Antibody Fv designs against a Verrucomicrobiota ferredoxin

Target, ferredoxin from Verrucomicrobiota: MGLIFGDSNTNINGLNINFMADIANRYPENVTGKFYVDNQCIDCDLCRETAPDNFTRNDDGGYSYVYKQPTTPDEEARCKEAMEGCPVEAIGNNGP

Starting Fv, numbered sequentially along each chain: VH: EVQLVQSGAEVKKPGESLRISCKGSGYKFTGYAIEWVRQMPGKGLEWMGDIDPEYSETTYSPSFQGHVTISADKSISTAYLQWSSLKASDTAMYYCARRKGRRSLVFEYWGQGTLVTVSS VL: DIVMTQTPLSLPVTPGEPASISCKSSQSLQYPRGSLNGLTWYLQKPGQSPQLLIYWASKRASGVPDRFSGSGSGTDFTLKISRVEAEDVGVYYCQNSLEYPVTFGQGTKLEIK

Computed backbone of the complex, before any changes:
Amino acid sequence: MGLIFGDSNTNINGLNINFMADIANRYPENVTGKFYVDNQCIDCDLCRETAPDNFTRNDDGGYSYVYKQPTTPDEEARCKEAMEGCPVEAIGNNGP
Amino acid sequence: EVQLVQSGAEVKKPGESLRISCKGSGYKFTGYAIEWVRQMPGKGLEWMGDIDPEYSETTYSPSFQGHVTISADKSISTAYLQWSSLKASDTAMYYCARRKGRRSLVFEYWGQGTLVTVSS
Amino acid sequence: DIVMTQTPLSLPVTPGEPASISCKSSQSLQYPRGSLNGLTWYLQKPGQSPQLLIYWASKRASGVPDRFSGSGSGTDFTLKISRVEAEDVGVYYCQNSLEYPVTFGQGTKLEIK
Repeated sequence: MGLIFGDSNTNINGLNINFMADIANRYPENVTGKFYVDNQCIDCDLCRETAPDNFTRNDDGGYSYVYKQPTTPDEEARCKEAMEGCPVEAIGNNGP
Repeated sequence: EVQLVQSGAEVKKPGESLRISCKGSGYKFTGYAIEWVRQMPGKGLEWMGDIDPEYSETTYSPSFQGHVTISADKSISTAYLQWSSLKASDTAMYYCARRKGRRSLVFEYWGQGTLVTVSS
Repeated sequence: DIVMTQTPLSLPVTPGEPASISCKSSQSLQYPRGSLNGLTWYLQKPGQSPQLLIYWASKRASGVPDRFSGSGSGTDFTLKISRVEAEDVGVYYCQNSLEYPVTFGQGTKLEIK
């Protein structure tokens, strides 16, 4: 399998395994807050279609990022849906 | 608008060197990899390799590793494909292409092609 | 390397009729999560550069008419043209866009009979 994922060492599996996004590799355009997009993004559009109030595209680099953290329960739910639906696990929720 | 403009057709002899170019415009050049694709006369498409111009990081097809050099000059938004010693079998159309996104292997924009003819 | 196999290699079509092109990959093109597949279709019209038609198996590129549709998953993919027009002539290529090395099918030449 030669999929383009981050090559970082993963945390030990079997202990509260979460999605595999890596906060150290998050794009700089992400606004501060728990949701972010990291450099595994393949520009598939799914997150921007799922949570358009929170995710947008950086046309200079061809990737998605979080431009607004969720401020309502509905936005929170959509961001979680976007994170869980990312085909390359590029969206995390452990941001600062 | 995104454009990739390639250098003009070349007629060369075996053993000669050659560098062809692909100039990108209408987008941030360092944001996207440039792909090189060969099409031999009457044949299909063959991926040769690519370059991420921000870091000068290259990836080559196993079939082309060691046979060509891919490079870029980001100060003039230009990628290059070069041979140190051409062979008759290098006669082909060569395309450059730009990815849809930084990490995607979808080739969204294509140059017009550069015809290279190598004959004695 | 993922081998991409297209059938048919030659496809004569009467204008107004549907056309269907098969692309099979030697390995799954599915991303590890979700249902997205790294399969791309291009059209190369006579004398022109390739142009993007379909990506991620089923998403039409900008400006591509809705008579073009892509489907399939895993190792089996299909490009369909619901009603072939004269401007659709050319060679159609599928491409592994999941992983390096990038590989193409052999091409399917669509022509008006």

All structures and binding effects reported here were computed, and none was measured.

Trial 1, VL R33V, L36D and Y55D: a large predicted regression from the starting design. In CDR-L1, Arg33 had formed a salt bridge with target Glu89 and hydrogen bonds to the backbone of Glu84 and Pro87, while Leu36 had rested against target Cys44 and Pro87. Framework Tyr55 had only grazed target Asp45. The variant could not be placed reliably, but removing a positive charge and adding negative ones probably suited this acidic surface poorly.

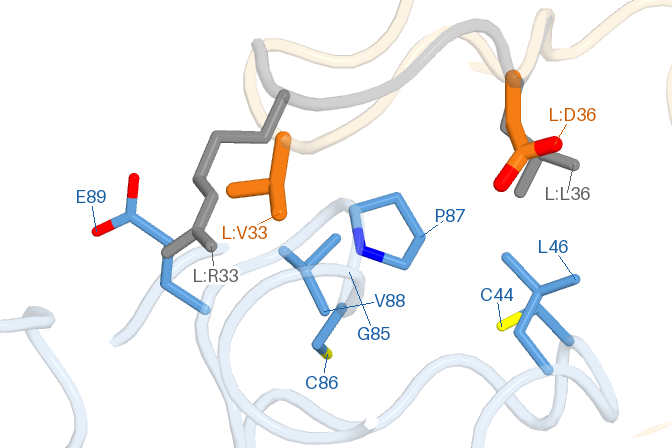
VL R33V and L36D laid onto the earlier pose near target Cys44, Pro87 and Glu89, with old side chains gray, new ones orange and target residues blue. Dashes in these pictures mark polar contacts in a single prediction; the text follows the consensus of the predictions, so the two can differ.

Trial 2 assessed VH R102K and S104L; the binder was predicted to underperform the starting design. In CDR-H3, Arg102 had made a backbone-to-backbone hydrogen bond with target Gly62, and Ser104 had brushed target Ile42. No dependable pose emerged. Lysine retained the charge and backbone groups, so the old contacts offered little explanation, though leucine at 104 may have crowded the loop.

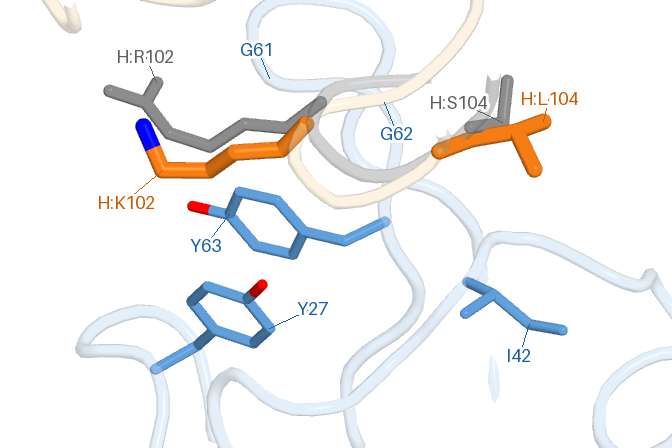
VH R102K and S104L near target Ile42, Gly61, Gly62 and Tyr63.

Trial 3 evaluated VH G31L, Y32W and R103Y, which hurt predicted binding. In CDR-H1, Gly31 had lain near target Asp60 and Gly61, and Tyr32 had hydrogen-bonded to the backbone of target Asp59 and Gly62. Arg103 in CDR-H3 had bonded to the backbone of target Asn39. The new pose was uncertain, leaving added bulk and the lost arginine as possible causes.

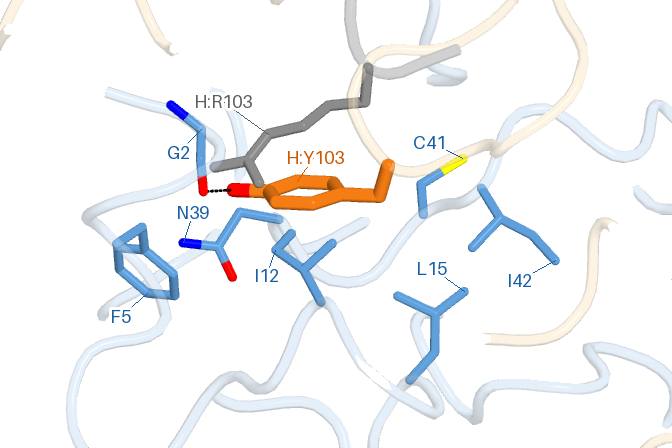
VH R103Y near target Leu15, Asn39 and Ile42.

In trial 4, the predicted affinity of the VH S104G and VL Y31F variant came out ahead of the starting design. Phe31 in CDR-L1 lay against target Ile42, Pro87 and Val88, just as tyrosine had, and Gly104 still only skimmed target Ile42. These unchanged contacts did not explain the gain, although a ring without a hydroxyl plausibly suited the nonpolar patch. Both edits were carried forward.

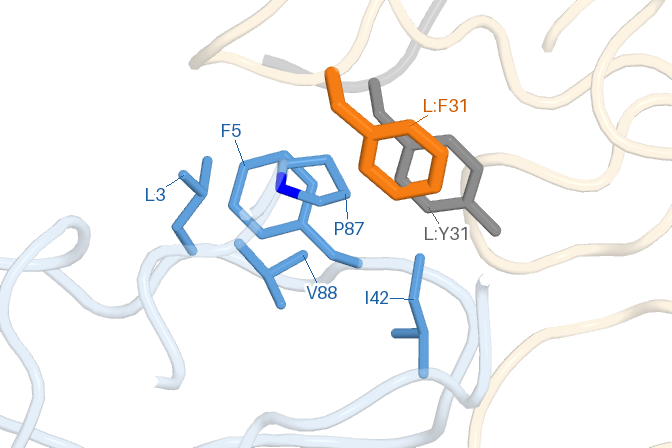
VL Y31F near target Ile42, Pro87 and Val88.

Trial 5, VH Y32G and VL F31K: a large predicted step back from the best design so far. Tyr32 had been hydrogen-bonding to target Arg57 and the Asp59 backbone, and Phe31 had covered target Ile42, Pro87 and Val88. The variant found no reliable placement. Both rings were gone, and putting a charge on the nonpolar patch was probably costly.

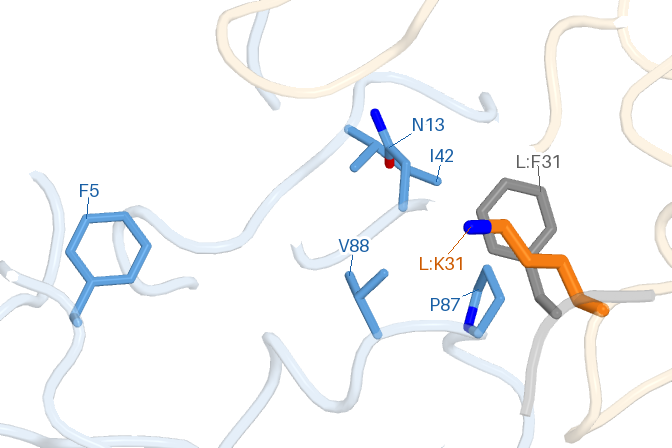
VL F31K near target Ile42, Pro87 and Val88.

Trial 6 assessed VH G31A and L105Y; the binder was predicted to perform about like the best design so far. The added methyl of Ala31 settled against target Gly61, while CDR-H3 position 105 had no lasting contact before or after. VL Leu36 gained target Leu46, but VH Lys28 lost target Asp60 and VH Tyr32 lost its bond to target Arg57. These changes may have cancelled out, and neither edit was kept.

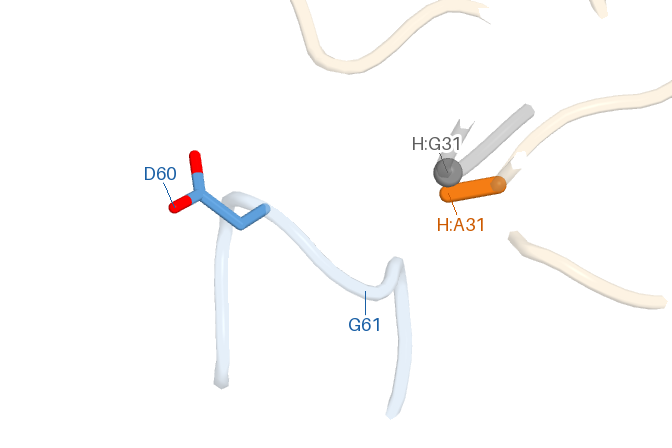
VH G31A near target Asp60 and Gly61.

Trial 7 evaluated VL F31M and K59N, which weakened predicted binding. The pose shifted, and Met31 held target Ile42 but not Pro87 or Val88. In CDR-L2, Lys59 had formed salt bridges with target Asp45 and Glu49, whereas the shorter, neutral asparagine made no persistent contact. Either the reduced nonpolar coverage or the lost charge pairing could have been responsible.

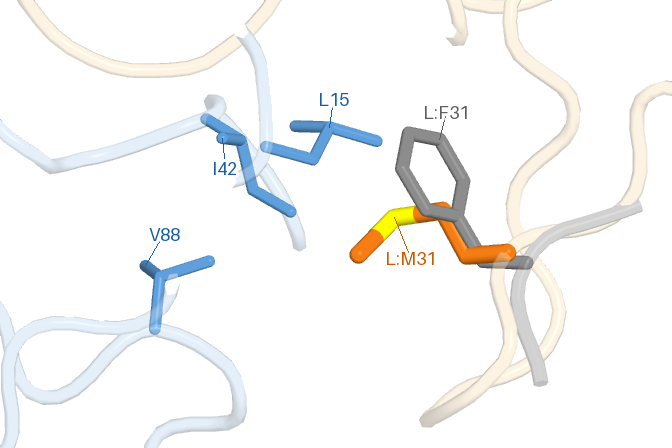
VL F31M near target Leu15, Ile42 and Val88, with the old binder laid onto the new pose.

In trial 8, the computed affinity of the VH Y32N, VL L36W and VL L98T variant fell far behind the best design so far. Tyr32 had bonded to target Arg57 and Asp59, Leu36 had sat against target Pro87, and Leu98 in CDR-L3 had made no regular contact. Tryptophan may have been too large for the space beside target Pro87, but no trustworthy pose was available to check this.

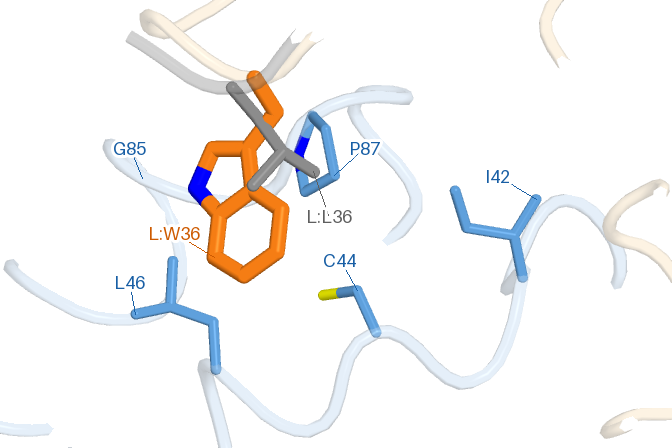
VL L36W near target Cys44, Leu46 and Pro87.

Trial 9, VH T59L, VH G101S and VL F31L: a predicted regression from the best design so far. The pose moved, and Leu31 reached target Pro87 but not Ile42 or Val88. Like methionine, it covered only part of what the ring had spanned. Ser101 in CDR-H3 pressed against target Asp43, which glycine had only grazed, and neighbouring VH Lys100 lost its salt bridge with target Asp45. CDR-H2 position 59 stayed out of contact. New backbone bonds to target Gly61 and Pro87 apparently did not compensate.

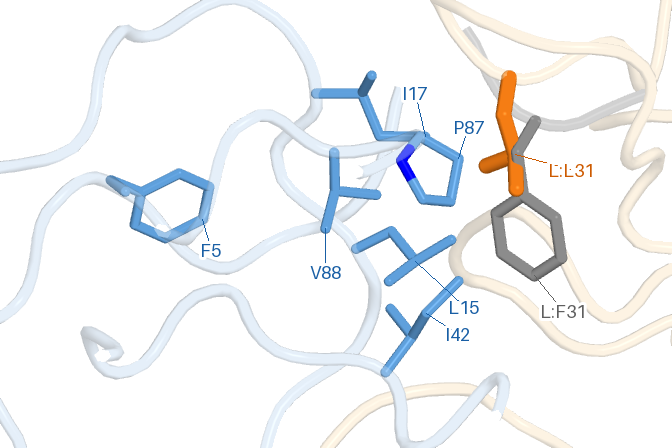
VL F31L near target Ile42, Pro87 and Val88.

Trial 10 assessed VH Y32L, VH R99M and VL P32A; the binder was predicted to outperform the best design so far. Leu32 gave up tyrosine's hydrogen bonds and only brushed target Asp60, Gly61 and Gly62. Met99 in CDR-H3 newly grazed target Asn13, and VL Ala32 lost proline's faint contact with target Pro87. VH Arg102 gained a backbone bond to target Gly61 and VL Leu36 regained target Cys44, while VH Lys100 lost its bond to the target Asp43 backbone and its salt bridge with Asp45. The loops may have seated better, but this mixed exchange did not clearly explain the gain. All three edits were carried forward.

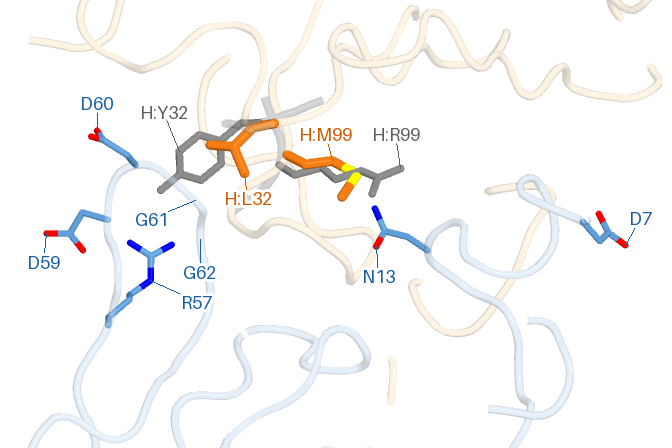
VH Y32L and R99M near target Asn13, Arg57 and Asp59 to Gly62.

Trial 11 evaluated VH V106I, VL Q30K and VL Y55Q, which helped predicted binding. Tyr55 had by then been hydrogen-bonding to target Asp45, and glutamine dropped that bond. Neither Ile106 in CDR-H3 nor Lys30 in CDR-L1 had a stable target contact, nor had the residues they replaced. The contacts therefore did not account for the result, though extra positive charge might have suited the acidic target at longer range. All three edits were kept.

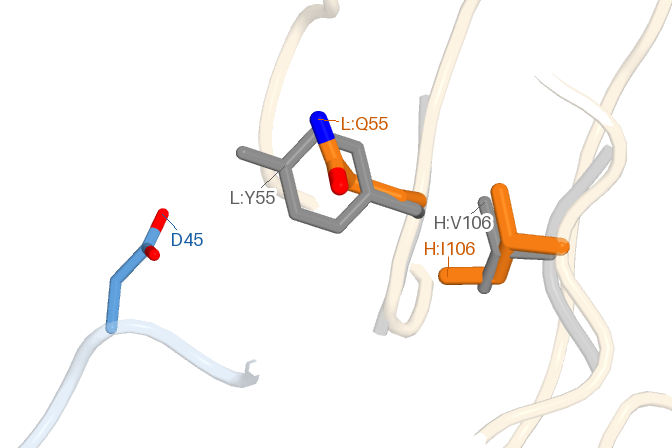
VL Y55Q and VH V106I, shown with target Asp45.

In trial 12, the expected affinity of the VH R102T, VL R33Q and VL L98V variant came out behind the best design so far. Thr102 preserved the backbone bonds to target Gly61 and Gly62 and added contact with Tyr63. Gln33 kept the bond to the target Glu84 backbone and gained others to Cys86 and Pro87, but lost the salt bridge with Glu89. Val98 lost a faint touch on target Asn13. Removing both arginines may have cost more than the new neutral contacts returned.

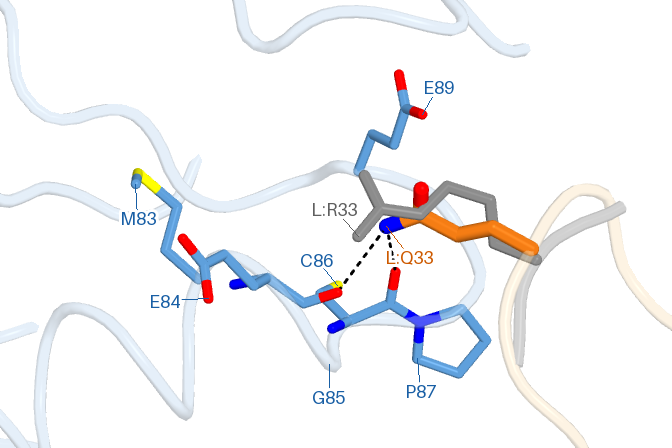
VL R33Q near target Glu84, Cys86, Pro87 and Glu89.

Trial 13, VL A32M, W56L and E99F: a large predicted decline from the best design so far. In a shifted pose, position 32 moved from target Phe19 to Phe5, and CDR-L3 position 99 from target Ile12 to Thr10. In CDR-L2, Trp56 had spanned target Ile42 and Cys44, but the smaller leucine reached only Cys44. VH Lys100 recovered its salt bridge with target Asp45, while VH Arg98 came close to the like-charged target Arg57. Poorer nonpolar fit plausibly contributed.

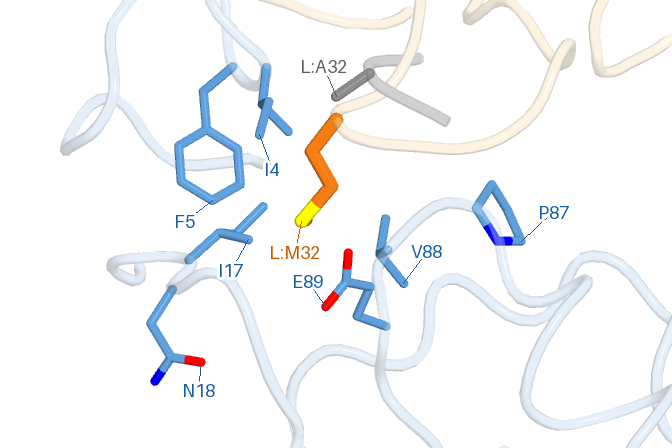
VL A32M near target Phe5, Ile17 and Pro87.

Trial 14 assessed VH G101M and VL L36S; the binder was predicted to underperform the best design so far by a wide margin. Met101 pushed against target Asp43 and Gly62, where glycine had made only light contact, and Ser36 kept target Pro87 but lost Cys44. The pose shifted and some new contacts formed, but VH Arg103 lost target Leu15 and Asn39, and VL Phe31 lost target Pro87. As with serine earlier, a side chain at 101 may have displaced the loop.

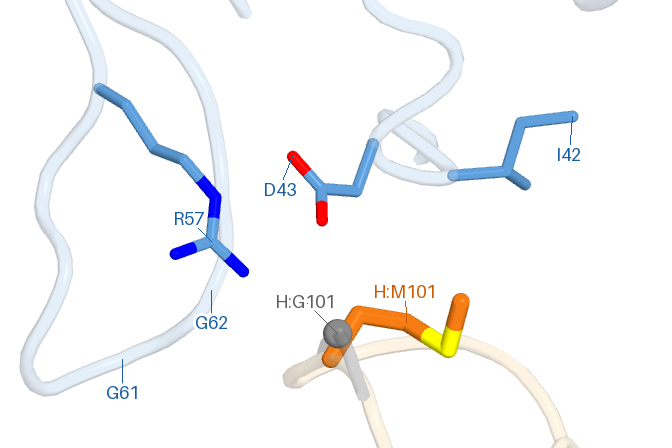
VH G101M near target Asp43, Arg57 and Gly62.

Trial 15 evaluated VH G101Q, VH R103W and VL R33G, which sharply reduced predicted binding. Arg103 had lain along target Leu15, Gln40 and Ile42 while bonding to the Asn39 backbone, and Arg33 had paired with target Glu89. No credible pose resulted. The variant lost both arginines and filled the space at Gly101, any of which could have mattered.

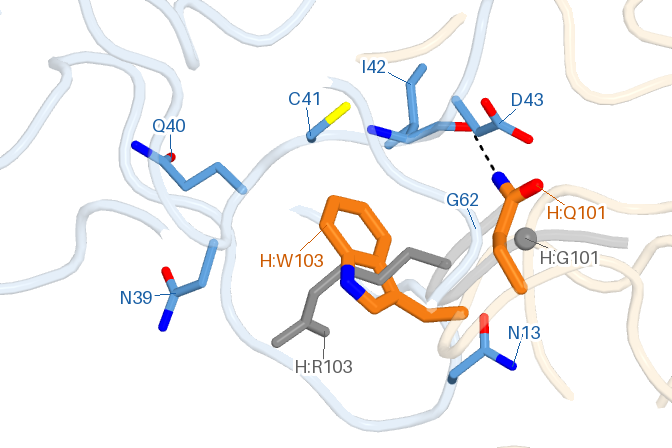
VH R103W and G101Q near target Asn39, Gln40, Ile42 and Asp43.

The best design overall came from trial 11. It carried VH Y32L, R99M, S104G and V106I with VL Q30K, Y31F, P32A and Y55Q, and was predicted to bind far better than the start, with a confidently modelled interface.

Final Fv: VH: EVQLVQSGAEVKKPGESLRISCKGSGYKFTGLAIEWVRQMPGKGLEWMGDIDPEYSETTYSPSFQGHVTISADKSISTAYLQWSSLKASDTAMYYCARMKGRRGLIFEYWGQGTLVTVSS VL: DIVMTQTPLSLPVTPGEPASISCKSSQSLKFARGSLNGLTWYLQKPGQSPQLLIQWASKRASGVPDRFSGSGSGTDFTLKISRVEAEDVGVYYCQNSLEYPVTFGQGTKLEIK

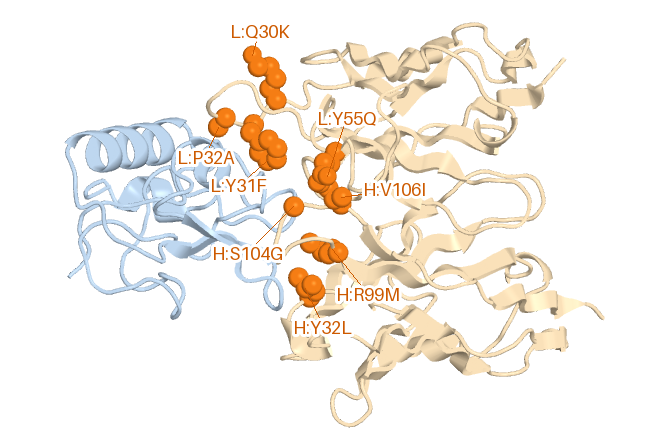
The final complex, with the target pale blue, the binder pale orange and side chains that differ from the start as orange spheres.

Since edits always came in groups, the preferences of individual positions remained inferences. The predictions favored broad nonpolar coverage of target Ile42, Cys44, Pro87 and Val88, supplied by phenylalanine at VL 31, leucine at VL 36 and tryptophan at VL 56. They favored positive side chains facing the surrounding acids: VL Arg33 at target Glu89, VL Lys59 at target Asp45 and Glu49, and VH Lys100 at target Asp43. In CDR-H3, they favored glycine at 101, the backbone of Arg102 bonded to target Gly61 and Gly62, and the long Arg103 reaching target Asn39. Tyrosine hydrogen bonds at VH 32 and VL 55 appeared dispensable.

The predictions argued against giving up those positive charges, replacing the rings at VL 31 or 56 with nonaromatic side chains, making VL 36 polar or much bulkier, putting an aromatic residue at VH 103, or adding a side chain at VH 101.